Client: The target is dTDP-4-dehydrorhamnose 3,5-epimerase from Gammaproteobacteria: MAGIDLPFVQDNHSRSSESVLRVLHFQKTKPQGKLVRVVRGEVFDAIVDIRKGSSTYGQWIGVTLSEENKSQLWVSPRLAHGFAVLSDTADFEYKCKGYYDPSDEGGLIWNDPDVGVEWPTGIEPI

The starting binder is a nanobody: QVQLVESGGGSVQAGGSLRLSCAASGQTDYLQTMGWFRQAPGKEREGVAALRMISGRTYYADSVKGRFTVSLDNAKNTVYLQMNSLKPEDTALYYCAASWYASGEVLEPEEYDYWGQGTQVTVSA

Where do they meet?

Consultant: The site spans target strand residues V23, F26, Q27, G58 and E105 to I109, plus loop residues including K28, I50 to K52, Y57, R78 and D112 to V115. Both chains are numbered sequentially, without an antibody scheme. Every structure and outcome here is computed rather than measured.

Client: Could the binder edits Y30→L and R52→L cost it some grip?

Consultant: Yes, the predicted grip loosens, and no reliable pose emerges. In CDR1, Y30 lies against target F26, I50, R51 and R78, hydrogen-bonding to R78. In CDR2, R52 forms salt bridges with target D112 and D114. Leucine can supply neither polar interaction, so either loss may matter.

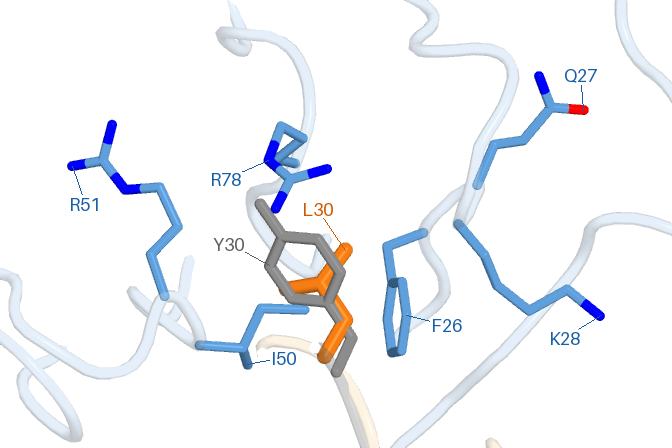
Y30→L near target F26, I50 and R78, with the old side chain gray, the new one orange and target residues blue. The close-ups each come from a single predicted structure, whose polar contacts are dashed; the text goes by what most predictions agree on, which may be fewer bonds.

Client: How would I54→L with Y59→L change the interaction?

Consultant: It would be expected to weaken it, leaving the placement uncertain. In CDR2, I54 rests on target Y57, G58 and V115, while Y59 hydrogen-bonds to target D114. Leucine branches differently from isoleucine and lacks tyrosine's hydroxyl, and either could contribute.

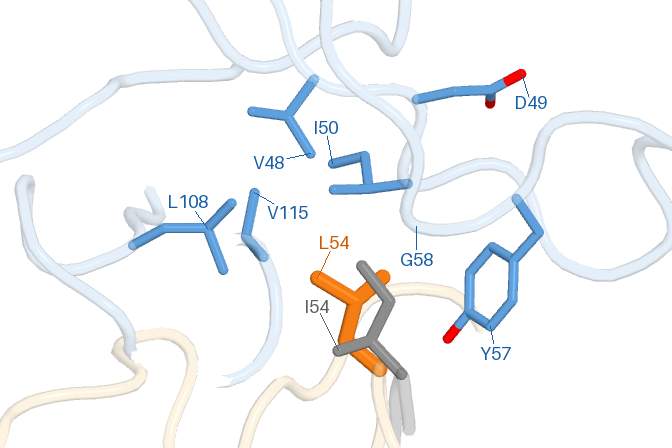
I54→L near target Y57, G58 and V115.

Client: Up, down or flat for Y101→F with A102→T?

Consultant: Down, by prediction, without a dependable pose. In CDR3, Y101 touches target V23 and G107. A102 sits against target L108 and makes backbone hydrogen bonds with G107 and I109. A branched threonine might crowd that pairing, though the edits aren't separated.

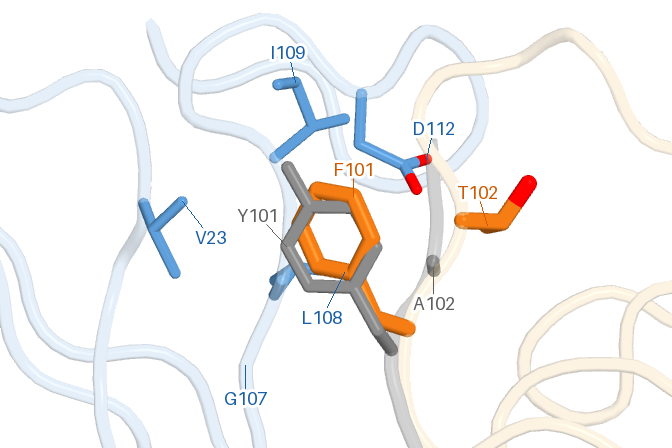
Y101→F and A102→T near target V23 and G107 to I109.

Client: Could D29→W with Y101→F loosen the hold?

Consultant: No, the predicted hold tightens, and this becomes the parent sequence. In CDR1, D29 only grazes target K52, whereas W29 spreads across target K28, I50, R51 and R78, taking over I50 and R78 from binder Y30. A broad ring suits such hydrophobic and long basic side chains. F101 keeps tyrosine's contacts and adds target L108, so both edits may help.

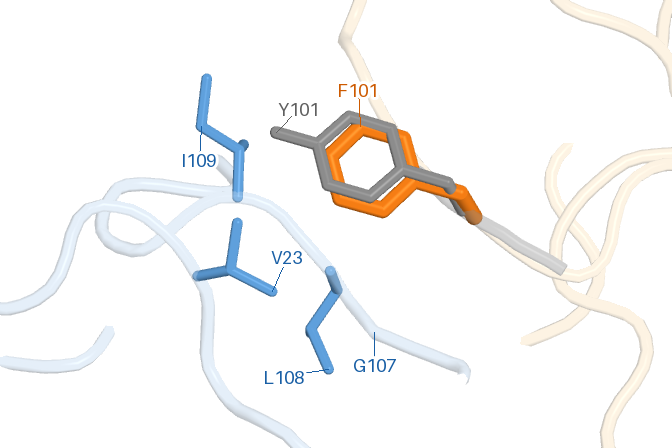
Y101→F near target V23, G107 and L108.

Client: What would Y30→H with F101→Y do?

Consultant: The interaction would likely weaken, with no trustworthy pose. Y30 now lies against target F26 and K28, and F101 against target V23, G107 and L108. Both replacements are more polar, and the smaller histidine may cover its patch less well.

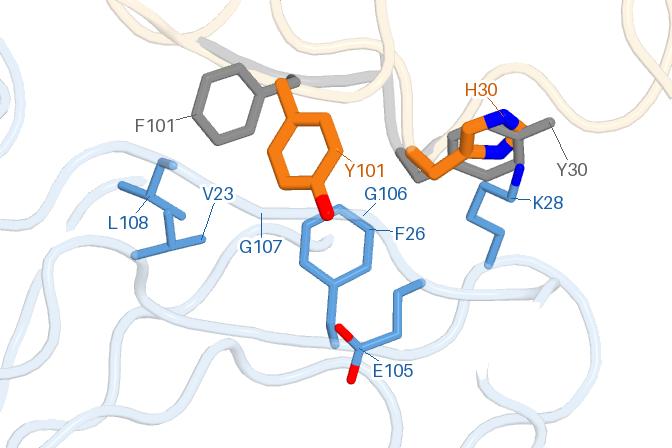
Y30→H and F101→Y near target V23, F26, K28 and G107.

Client: Up, down or flat for Y114→Q?

Consultant: Sharply up in the prediction, making it the parent sequence. Binder Y114, in CDR3, only brushes target K28, and glutamine makes no lasting contact. Elsewhere, backbone hydrogen bonds appear from W29 to target K52 and from I54 to target Y57, while contacts with target E105 and L108 thin out. Removing the ring may let the loops settle differently, but local contacts don't explain the gain.

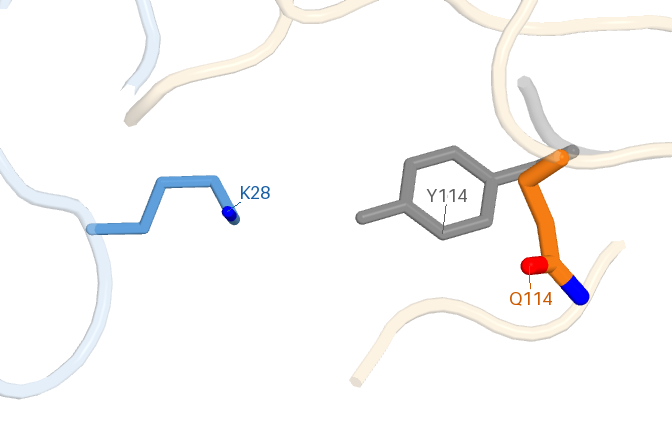
Y114→Q near target K28.

Client: Could W29→D with A102→G cost some grip?

Consultant: Yes, the modelled grip loosens greatly. Aspartate gives up tryptophan's broad coverage and its backbone bond to target K52, although Y30 returns to target I50 and R78. G102 keeps the backbone pairing but loses target L108. Both edits remove nonpolar surface, a plausible cause.

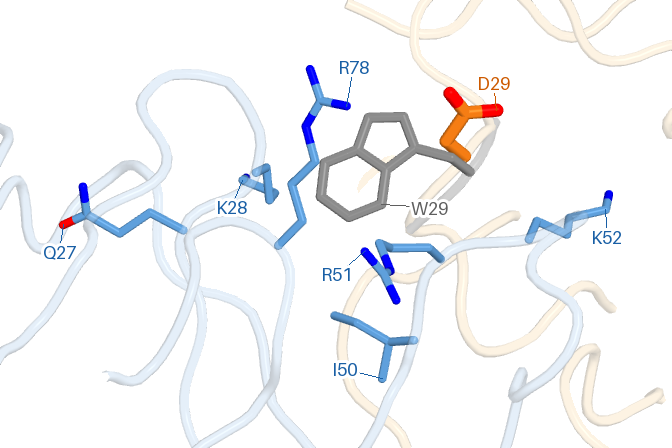
W29→D near target K28, I50, R51, K52 and R78.

Client: How would W29→L with Y30→F change things?

Consultant: They would weaken predicted binding considerably. L29 merely skims target K52, and binder N77 loses its hydrogen bond to that lysine. F30 keeps target F26 and K28 and adds I50 and R78, apparently without compensating. This suggests hydrophobicity alone isn't enough at 29, though the lost hydroxyl at 30 could also count.

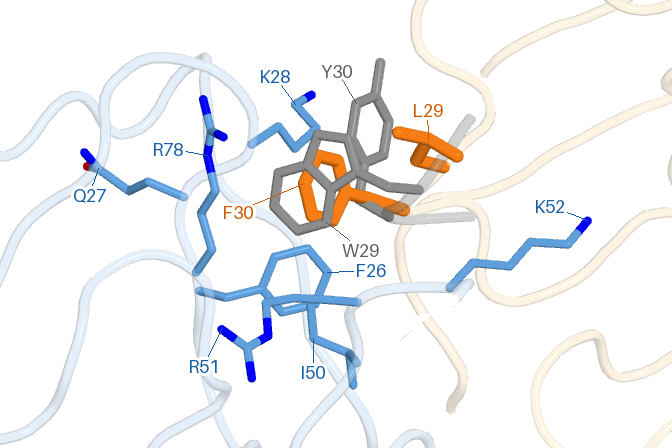
W29→L and Y30→F near target F26, K28, I50 and R78.

Client: Which way does binding go with W100→S and S103→M?

Consultant: Up, as computed, and both edits enter the parent sequence. In CDR3, S100 loses tryptophan's contact with target G106 but keeps K28 and the backbone bond to G107. S103 hardly reaches target I109, while M103 lies across V23, L108 and I109. Methionine's flexible, nonpolar chain suits that patch and may outweigh binder Y59's lost bond to target D114, though neither edit is isolated.

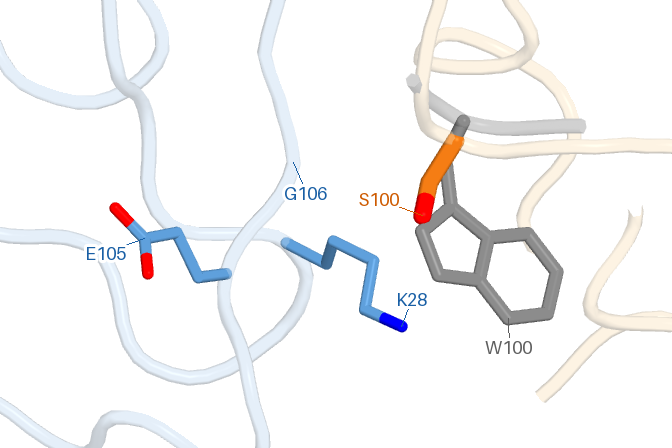
W100→S near target K28, E105 and G106.

Client: Could Y30→W with R52→K loosen the grip?

Consultant: Yes, it is predicted to loosen. W30 touches the same target F26 and K28 as tyrosine. Binder K52 keeps the salt bridge to target D112 but loses arginine's contact with D114. Arginine's broader tip may span these acids better, or tryptophan may fit less well. A new salt bridge from binder D113 to target K28 doesn't rescue it.

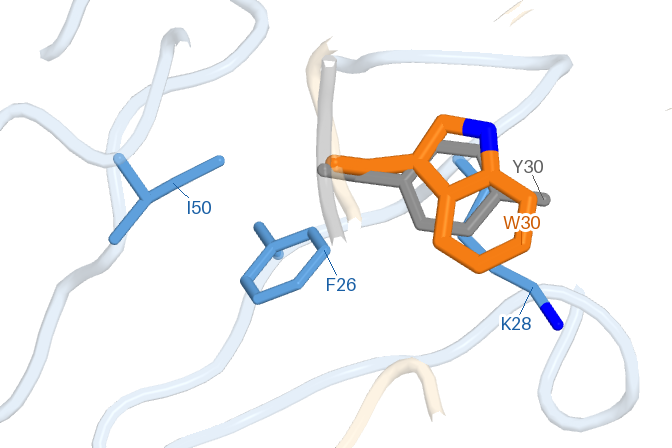
Y30→W near target F26, K28 and I50.

Client: How would Q32→L change the interaction?

Consultant: It likely wouldn't change it, so the parent sequence stays. In CDR1, leucine keeps glutamine's contact with target F26 and adds I50. Binder R52 gains a salt bridge to target D114, while I54 loses target V115. The position seems to accept polar or nonpolar side chains of this size.

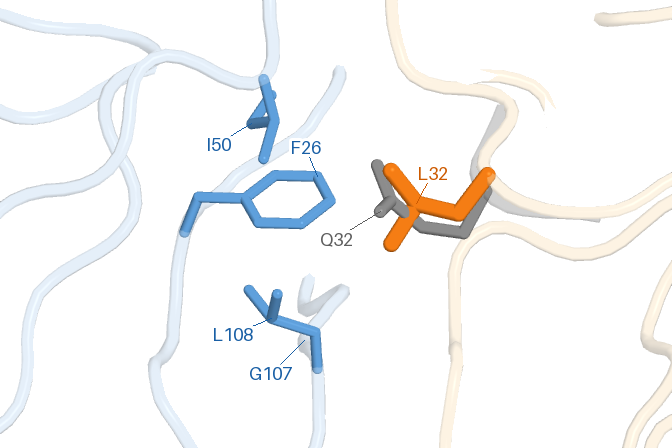
Q32→L near target F26 and I50.

Client: Up, down or flat for I54→W with R57→K?

Consultant: Far down, by prediction. W54 keeps isoleucine's contacts and also reaches target D114. Nearby, binder R57's salt bridge to D114 shrinks to a faint touch with lysine, and S55 loses its hydrogen bond there, although R52 gains a bridge. Extra bulk, the shorter lysine or both may upset this polar network.

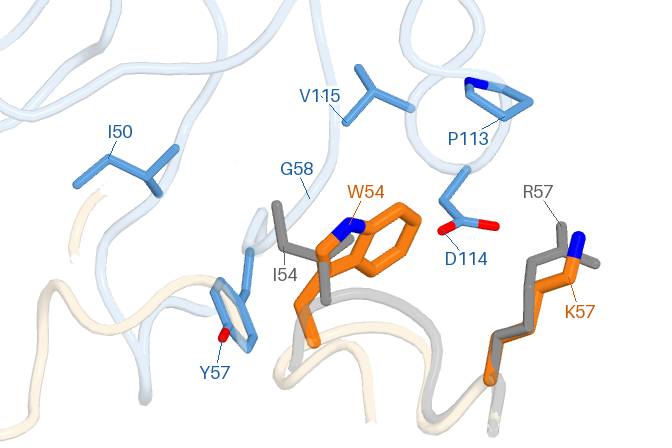
I54→W and R57→K near target Y57, D114 and V115.

Client: Could F101→D with D113→Y cost some grip?

Consultant: Yes, the expected grip slackens. F101 now covers target E105, G106 and G107, and aspartate trades that for a hydrogen bond to the G107 backbone. Exposed glycines suit a flat ring, and E105 may repel an acid. Binder D113 scarcely meets target K28 and tyrosine finds no stable contact, so its share is unclear.

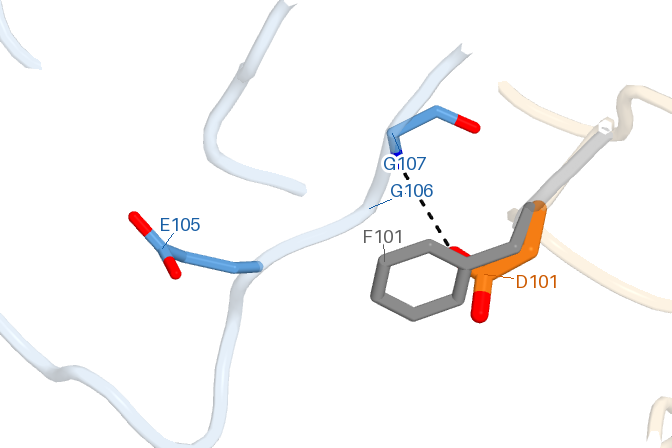
F101→D near target E105, G106 and G107.

Client: What would R52→D with A102→L do?

Consultant: They would greatly weaken modelled binding, leaving no credible pose. Aspartate puts a negative charge where arginine meets target D112 and D114. Leucine adds bulk where alanine's backbone pairs closely with target G107 and I109. Repulsion and crowding are both plausible.

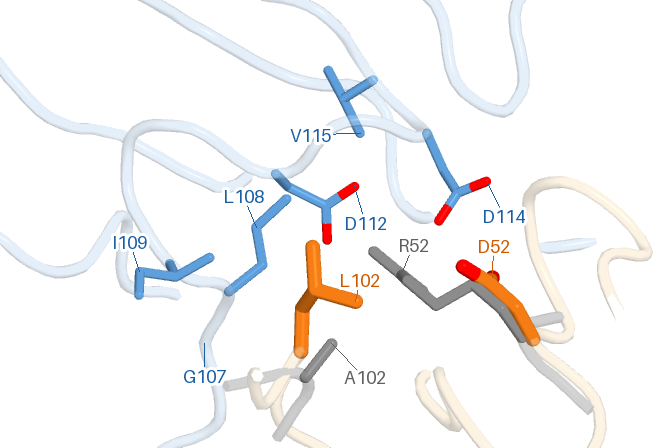
R52→D and A102→L overlaid on the parent sequence's pose, near target G107 to I109, D112 and D114.

Client: Up, down or flat for Y30→R with S100→T?

Consultant: Steeply down in the prediction, with the placement unresolved. Arginine replaces the ring against target F26 and brings positive charge toward K28. Threonine adds a branch where S100 touches target K28 and bonds to G107. Since tryptophan fits at 100 in earlier rounds, size alone is an unlikely explanation there.

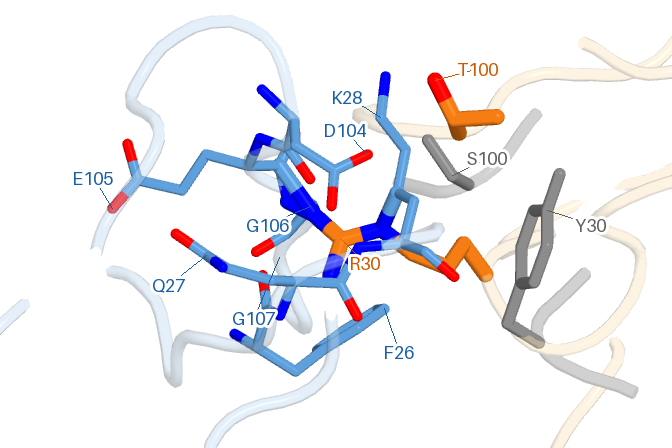
Y30→R and S100→T near target F26, K28 and G107.

Client: Could L31→F with F101→Y loosen the hold?

Consultant: No, the predicted hold stays about as before, and the parent sequence stands. Either residue at 31, in CDR1, only grazes target Y57. Y101 covers target E105 to G107 as phenylalanine does, though I54 loses target V115. The hydroxyl seems tolerated here, which hints that histidine is the trouble in the earlier Y30→H pair.

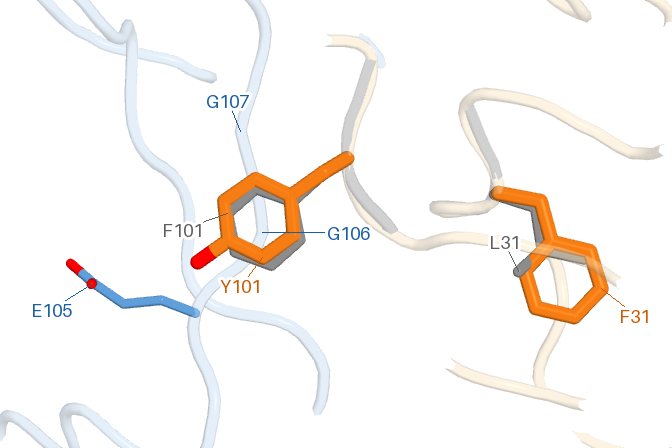
L31→F and F101→Y, with target E105, G106 and G107.

Client: Which design comes out best overall?

Consultant: The one carrying D29→W, W100→S, Y101→F, S103→M and Y114→Q. It has a confidently modelled interface and far better predicted binding than the start.

Its sequence is: QVQLVESGGGSVQAGGSLRLSCAASGQTWYLQTMGWFRQAPGKEREGVAALRMISGRTYYADSVKGRFTVSLDNAKNTVYLQMNSLKPEDTALYYCAASSFAMGEVLEPEEYDQWGQGTQVTVSA

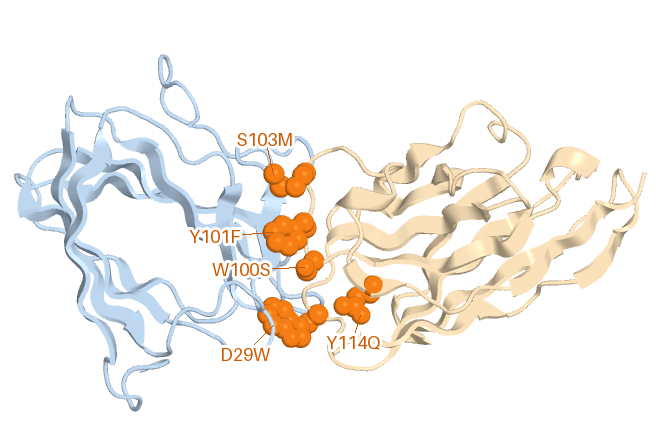
The whole final complex, with the target pale blue, the binder pale orange and side chains that differ from the start as orange spheres.

Client: So what does this target want from a binder?

Consultant: In CDR1, the predictions favor tryptophan at 29 across target K28, I50, R51 and R78, and tyrosine at 30 against F26. In CDR2, they favor arginines at 52 and 57 with serine at 55 for the target's D112 and D114, and isoleucine at 54 against Y57 and V115.

In CDR3, they favor backbone pairing with target G107 and I109, with serine at 100, an aromatic ring at 101, alanine at 102 and methionine at 103 for the nonpolar patch. Glutamine beats tyrosine at 114, the only gain traced to a single edit.

The remaining preferences rest mostly on paired edits and are less certain. The predictions argue against shrinking 29, replacing Y30 or either arginine, enlarging 54 or 102, and putting acids at 52 or 101.